# Side-chain changes in a minibinder against ketohydroxyglutarate aldolase

The surface covered by the binder was a stretch of β-strands bordered by helices and loops, where aliphatic side chains, threonines and a tyrosine lay among several acidic residues. It belonged to ketohydroxyglutarate aldolase from Pseudonocardiaceae, and the sequence used may represent a single domain of that protein.

Target sequence: MTHRILVTLDDTGLSHLDKVVADLREAGMRIEQVIEPVGTITGSAPEEALAAVQEVEGVDYVEPEQAPYQLPDPDSDIQ

The binder was a helical miniprotein of 78 residues that met this surface with its first two helices.

Starting sequence: GLSLEEKKEKLLKNLREIFKEAHRNYGFSAQNALEITKYFLKNPDLEEAIYFALNKFEENGLYELMEEVYEIFIEILQ

Structure prediction before any mutation:
Amino acid sequence: MTHRILVTLDDTGLSHLDKVVADLREAGMRIEQVIEPVGTITGSAPEEALAAVQEVEGVDYVEPEQAPYQLPDPDSDIQ
Amino acid sequence: GLSLEEKKEKLLKNLREIFKEAHRNYGFSAQNALEITKYFLKNPDLEEAIYFALNKFEENGLYELMEEVYEIFIEILQ
Repeated sequence: MTHRILVTLDDTGLSHLDKVVADLREAGMRIEQVIEPVGTITGSAPEEALAAVQEVEGVDYVEPEQAPYQLPDPDSDIQ
Repeated sequence: GLSLEEKKEKLLKNLREIFKEAHRNYGFSAQNALEITKYFLKNPDLEEAIYFALNKFEENGLYELMEEVYEIFIEILQ
């Protein structure tokens, strides 16, 4: 079973981003986006890999992707 | 002045520190932080993006942190 996840990095992980990305892949994570300014990596991992993903050095915490609310379109008027 | 891209980067770096405190002390999710971040990355209007962030904090009851977000807004959008 594959879970969509959000990985949040601590300051150490953000300082060594390329290494963390490589370690997450080795742990079994398929990486979709790396958002460096805030230290978030999105993607997916099989259930059996979730523990290894959380143990990667530089990972602060891992959250499952929640049921999405639609983000407001930037072209729409947000009141 | 700073370019739009420089303002976005500076804003997101400051917001990251607030996101960490919000998660640690109030349980503010990485999903919420990601939604704010994506909105900033897509939206050329930084004022709208900051109001989006403020609304997310208000919806989650993070009233104390809204002042910190507002101060970032003032500093960056001068």

Each design was made by applying one or more changes to the running best, initially the starting sequence. All structures and all shifts in binding described here came from computation, and none was measured.

## Design 1: R16L + E35F + F52Y

In helix 1, binder R16 formed a salt bridge with target D11, hydrogen-bonded to the backbone of target L9 and V38, and lay against target L14 and V38. Binder E35, in helix 2, grazed target Y69, while F52, in helix 3, had no lasting contact. Set against the running best, the variant was predicted to be a far weaker binder. It could not be placed reliably on the target. Losing the arginine's polar bonds was a plausible cause, though the three changes were not separated.

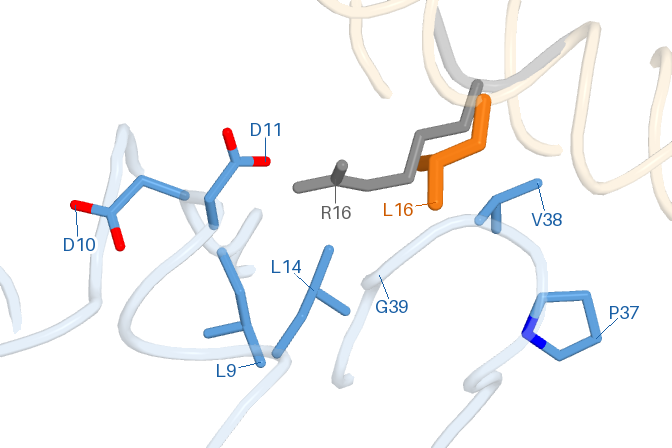
R16L is shown near target L9, D11, L14 and V38, with the old side chain gray, the new one orange and target residues blue. Dashes in these pictures mark polar contacts in a single prediction; only those that persist from model to model count as bonds in the text.

## Design 2: F52I

Here isoleucine replaced binder F52, the helix 3 residue with no steady hold on the target. One would expect this variant to bind more weakly than the running best. I52 made no steady contact either, but binder L34 traded target T42 for I35, binder A30 stopped packing against target E63, and binder Y39 reached target P74. Removing the ring may have altered how the binder's helices sat together.

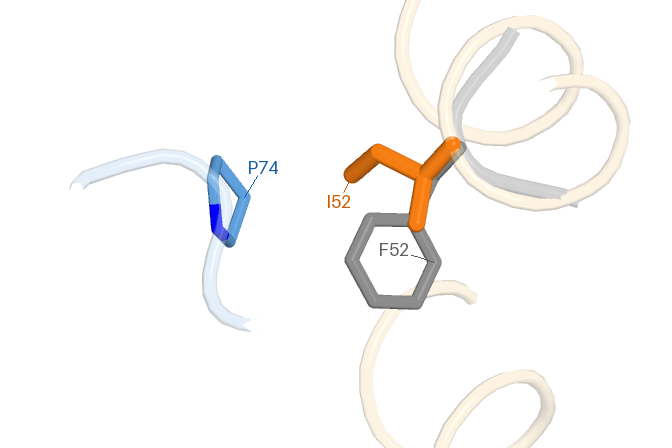
F52I is shown with target P74, the old binder laid onto the new pose.

## Design 3: E9I

Binder E9, in helix 1, had no regular partner on the target. Changing it to isoleucine improved predicted affinity. I9 rested against target P37, whose nonpolar ring probably suited a branched hydrocarbon better than a carboxylate. E9I was carried forward in the new running best.

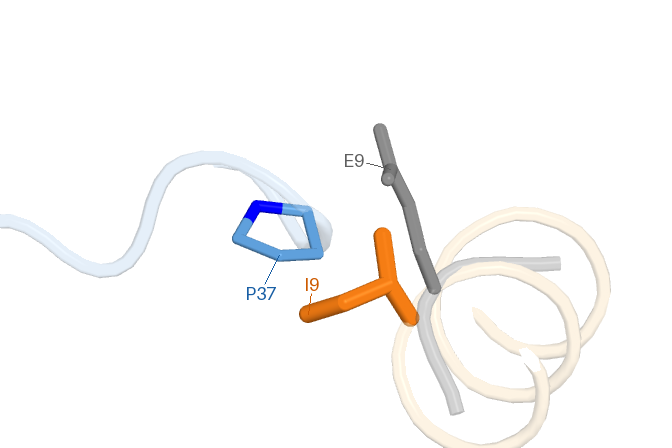
E9I is shown beside target P37.

## Design 4: R16F + A30L + L41F

Along with binder R16, the partner of target D11, two helix 2 residues changed. A30 had nestled against target L6, Y61 and E63, bonding to E63 through its own backbone, and L41 had brushed target I35. As a result of these changes, much predicted affinity was lost. No credible bound arrangement emerged. The missing arginine, crowding by larger helix 2 side chains, or both could have been responsible.

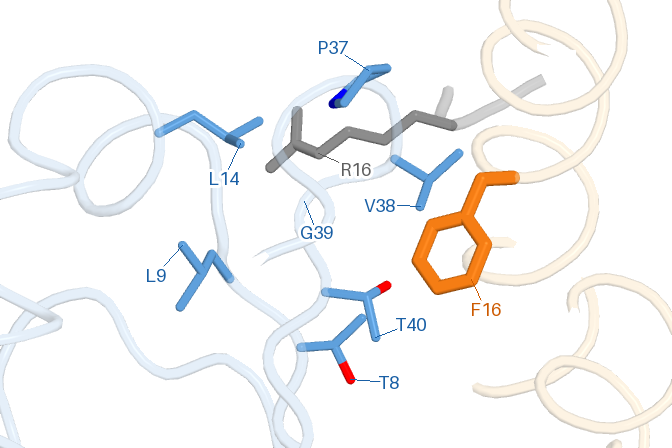
R16F is shown among target L9, L14, P37 and V38.

## Design 5: S29F

Binder S29, a loop residue, lay just within reach of target E63. The S29F variant was modelled as a binder about equivalent to the running best. The phenylalanine also only skimmed E63, so its ring apparently found little to cover. It was not kept.

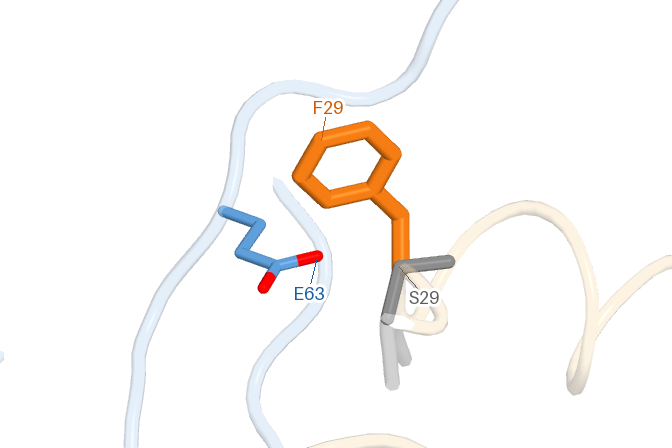
S29F is shown with target E63.

## Design 6: F28L

In the same loop, binder F28 made glancing contact with target Y61. One would expect F28L to bind more weakly than the running best. Leucine kept no steady contact with the target. So light a touch hardly explained the loss, and the ring may also have supported the loop's shape.

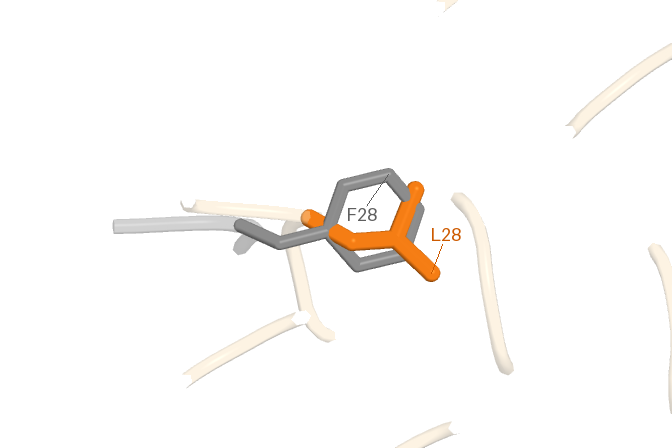
F28L is shown with no target residue close enough to draw.

## Design 7: R16H

This time binder R16 changed alone, giving up the side chain that joined target D11 to the backbone at target L9 and V38. Histidine greatly weakened predicted affinity. The complex had no dependable structure. Being shorter and mostly uncharged, histidine probably could not stand in for a guanidinium group, which can pair with an acid while donating hydrogen bonds to carbonyls.

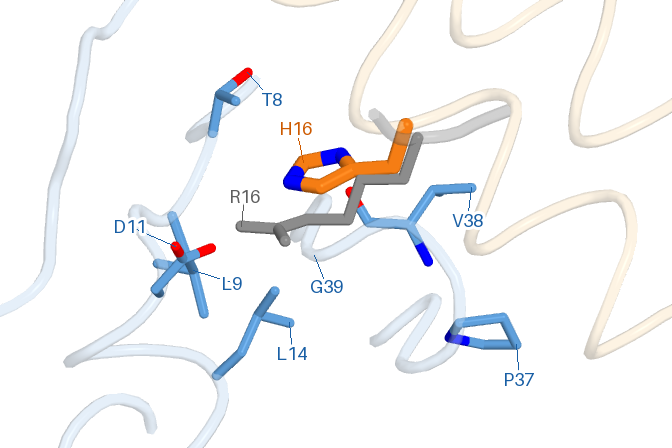
R16H is shown with target L9, D11, L14 and V38.

## Design 8: K42N

Binder K42, in helix 2, made no sustained contact with the target. With K42N, predicted affinity was neither appreciably gained nor lost. Asparagine likewise stayed off the interface, which probably explained the indifference. The running best kept its lysine.

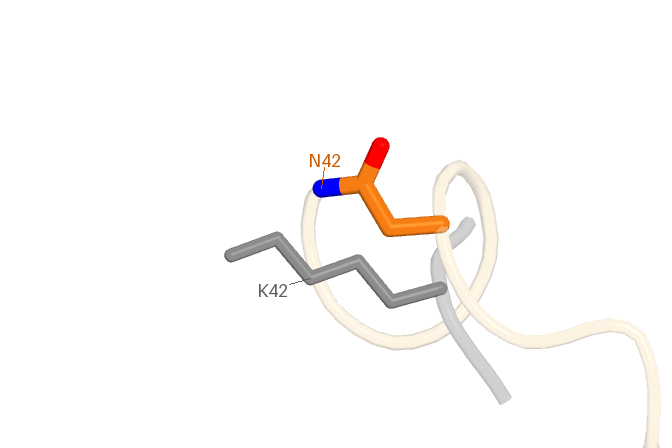
K42N is shown without target residues, none being near enough.

## Design 9: R16T + F19M + L41M

Binder R16 and its helix 1 neighbour F19 both leaned on target V38, with R16 also supplying its polar bonds, while binder L41 lightly met target I35. Against the running best, this variant was computed to be a much weaker binder. Its position on the target was uncertain. The result resembled the earlier arginine replacements, so the effect of the methionines could not be read from it.

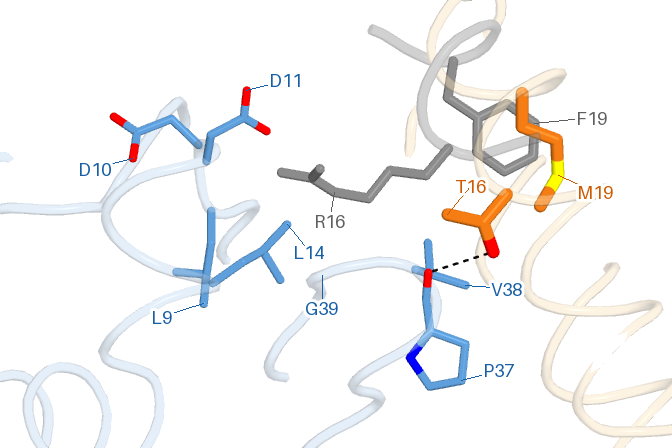
R16T + F19M is shown near target D11, L14, P37 and V38.

## Design 10: Q31Y

In the running best, binder Q31 of helix 2 touched target L6 and Q66. It hydrogen-bonded to the backbone of Q66 and, through its own backbone, to target E63. One would expect Q31Y to bind about as tightly as the running best. Tyrosine covered target L6, E63, P64 and E65 and bonded to the backbone of L6, E63 and E65, while binder S29 gained a hydrogen bond to target E63. These additions may only have repaid the loss at Q66, and the change was not retained.

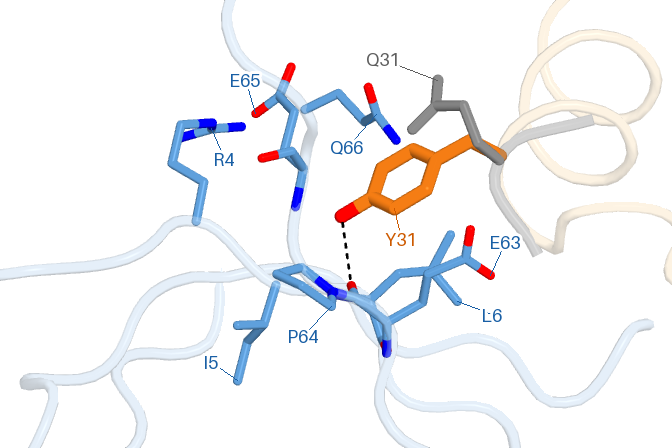
Q31Y is shown with target L6 and the stretch from E63 to Q66.

## Design 11: R16W

Tryptophan replaced binder R16, which had combined packing against target L14 and V38 with its salt bridge and backbone bonds. The change sharply weakened predicted affinity. W16 lay against target L14, V38 and G39 and still bonded to the V38 backbone, but the links to target D11 and L9 were gone, and binder F19 came off V38. Nonpolar bulk apparently could not replace arginine's charge and hydrogen-bond geometry.

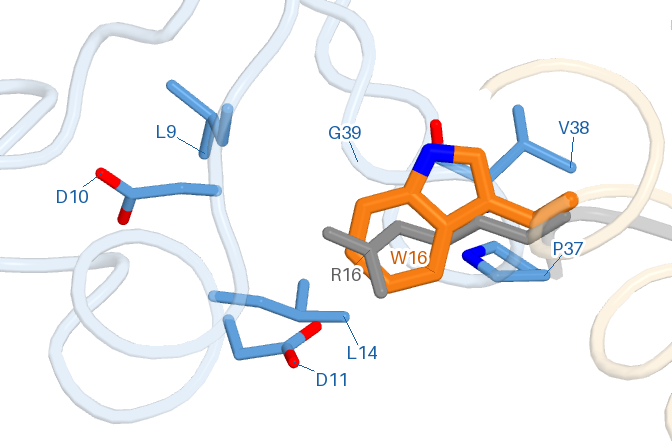
R16W is shown among target L9, D11, L14, V38 and G39.

## Design 12: A33K

Binder A33, in helix 2, had no consistent contact with the target. As a result of A33K, predicted affinity was gained. Lysine ran along target V38 and hydrogen-bonded to its backbone and to target T40, although binder Q31 lost touch with target L6. The long side chain probably spanned a gap that alanine had left open. A33K joined E9I in the running best.

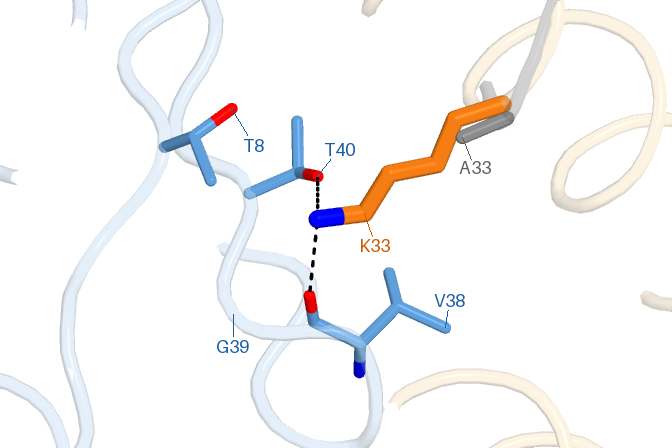
A33K is shown with target T8, V38, G39 and T40.

## Design 13: K10E

This change reversed the charge of binder K10, a helix 1 residue without a stable target partner. The variant was predicted to be roughly as good a binder as the running best. Glutamate found no partner either, suggesting that charge mattered little here. K10E was not carried forward.

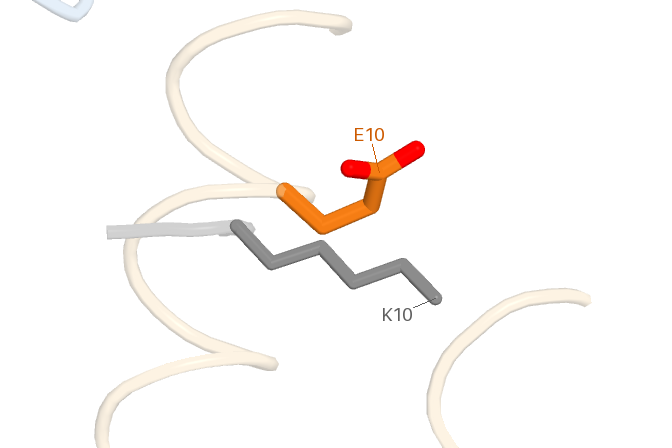
K10E is shown with no target residue in drawing range.

## Design 14: I9V + K13H + K33L

Binder I9 and K13, in helix 1, both rested on target P37, while binder K33 engaged target V38 and T40. One would expect this variant to bind far more weakly than the running best. V9 no longer held P37, and L33 merely grazed target Y61. H13 stayed on P37 and bonded to its backbone, and binder R16 picked up a bond to the target V38 backbone. Losing the contacts at positions 9 and 33 probably outweighed these additions, but no change was isolated.

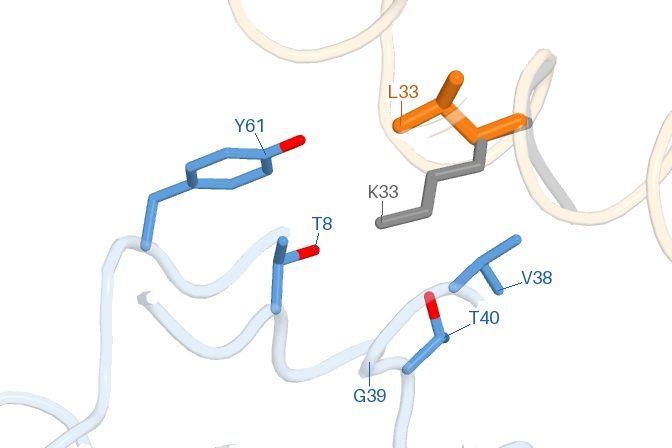
K33L is shown with target V38, T40 and Y61.

## Design 15: K13R + K42N + F73A

Binder K13 lay against target P37, whereas K42 in helix 2 and F73 in helix 4 had no steady target contacts. Together, the changes improved predicted affinity. R13 kept the proline contact and added a salt bridge to target E36, while N42 and A73 remained off the interface. The bridge was the most visible explanation, and K42N alone had been neutral earlier, but an indirect contribution from F73A could not be excluded. All three entered the running best.

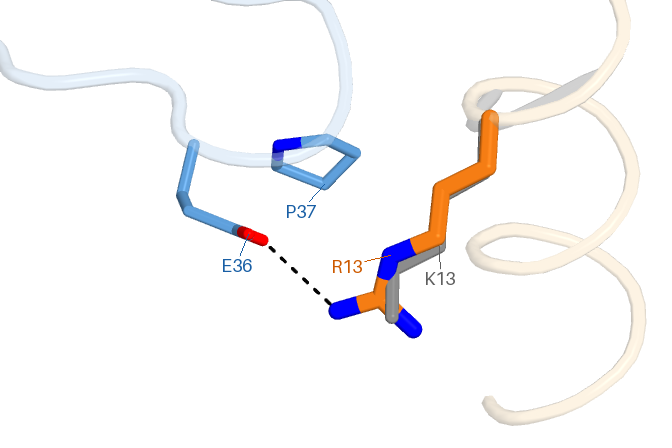
K13R is shown beside target E36 and P37.

## Design 16: A30Q

Binder A30 now sat against target L6 and E63, its backbone bonded to E63. With A30Q, a great deal of predicted affinity was lost. Yet glutamine kept those contacts, reached target T8 and Y61, and hydrogen-bonded to T8 and to the backbone of L6 and T8. The contacts did not explain the loss. Burying a larger polar group in a space suited to a methyl may have cost more than the bonds returned.

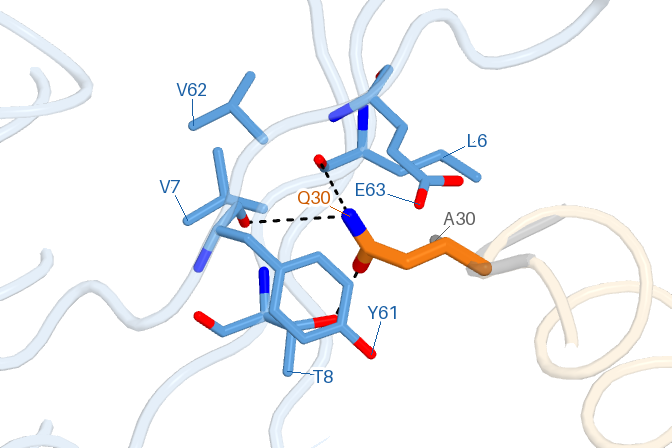
A30Q is shown among target L6, T8, Y61 and E63.

## Design 17: Q31W

Binder Q31 at this stage touched target Q66 and bonded to its backbone. Set against the running best, Q31W was modelled as a far weaker binder. Tryptophan spread over target L6, E63, P64 and E65 and bonded to the P64 backbone. Elsewhere, binder H23 lost its bond to target E63, and binder K33 left target V38 while gaining a bond to target T8. Since tyrosine had been tolerated in an earlier background, the larger indole may have displaced neighbouring contacts.

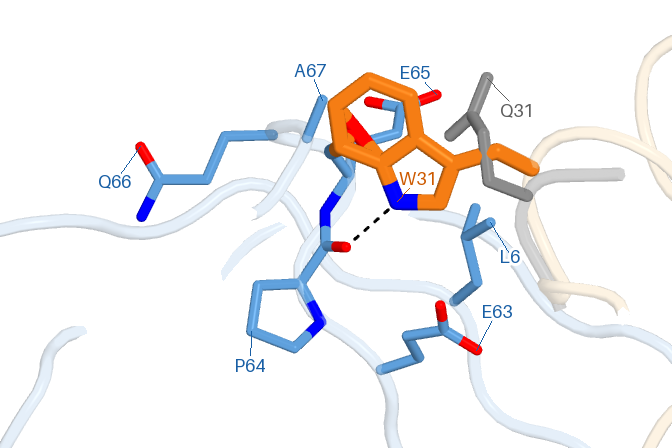
Q31W is shown with target L6, E63, P64, E65 and Q66.

## Design 18: H23I

Binder H23, in helix 1, leaned on target Y61 and hydrogen-bonded to target E63. One would expect H23I to bind much more weakly than the running best. Isoleucine preserved contact with Y61 but had no donor for E63, which suggested that the polar half of histidine's role mattered.

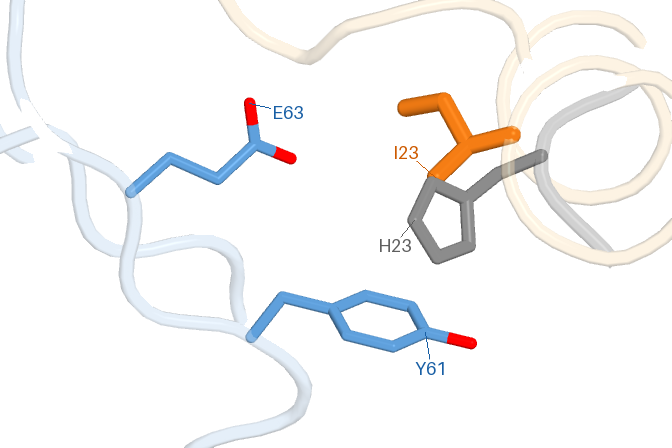
H23I is shown with target Y61 and E63.

## Design 19: R13D + H23L + Q31S

Binder R13 had engaged target E36 and P37, binder H23 target Y61 and E63, and binder Q31 target Q66. Replacing all three severely weakened predicted affinity. No trustworthy binding geometry was found. Aspartate may have repelled E36, and leucine could not have bonded to E63, but each change's share remained unknown.

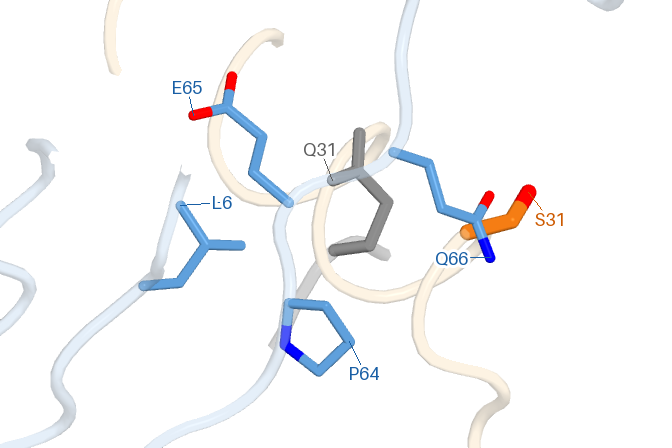
Q31S is shown near target L6, P64, E65 and Q66, the variant laid onto the earlier design's pose.

## The resulting binder: E9I + K13R + A33K + K42N + F73A

Design 15 was the best overall. It was predicted to bind far better than the starting design, and its interface was modelled with confidence.

Final sequence: GLSLEEKKIKLLRNLREIFKEAHRNYGFSAQNKLEITKYFLNNPDLEEAIYFALNKFEENGLYELMEEVYEIAIEILQ

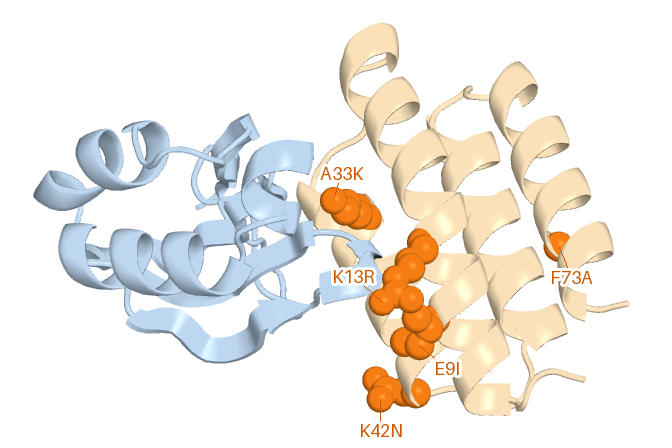
The whole final complex is shown with the target pale blue, the binder pale orange and the side chains that differ from the start as orange spheres.

## What this target wanted from a binder

The predictions most consistently favored arginine at binder position 16, paired with target D11, bonded to the target L9 backbone and resting on target L14 and V38. Every design that replaced it fared far worse. Nearby, they favored isoleucine at position 9 against target P37 and lysine at position 33 reaching target V38 and T40. Arginine at position 13 complemented target E36, though its benefit was never isolated. In the final model, binder L12, F19 and T37 also gathered around target V38, binder K20 paired with target D11, and binder L34 covered target L6 and T42.

Over the strands, the predictions favored a hydrogen-bonding histidine at position 23 for target Y61 and E63, a small alanine at position 30, and glutamine at position 31, where tyrosine was tolerated. They also favored keeping binder F28 and F52, despite their having little or no direct contact.

The changes to avoid, by these predictions, were removing the polar partners of the target's acids and placing glutamine at position 30 or tryptophan at position 31. Both of those larger residues touched more of the target while predicted binding fell, so added contact alone was a poor guide.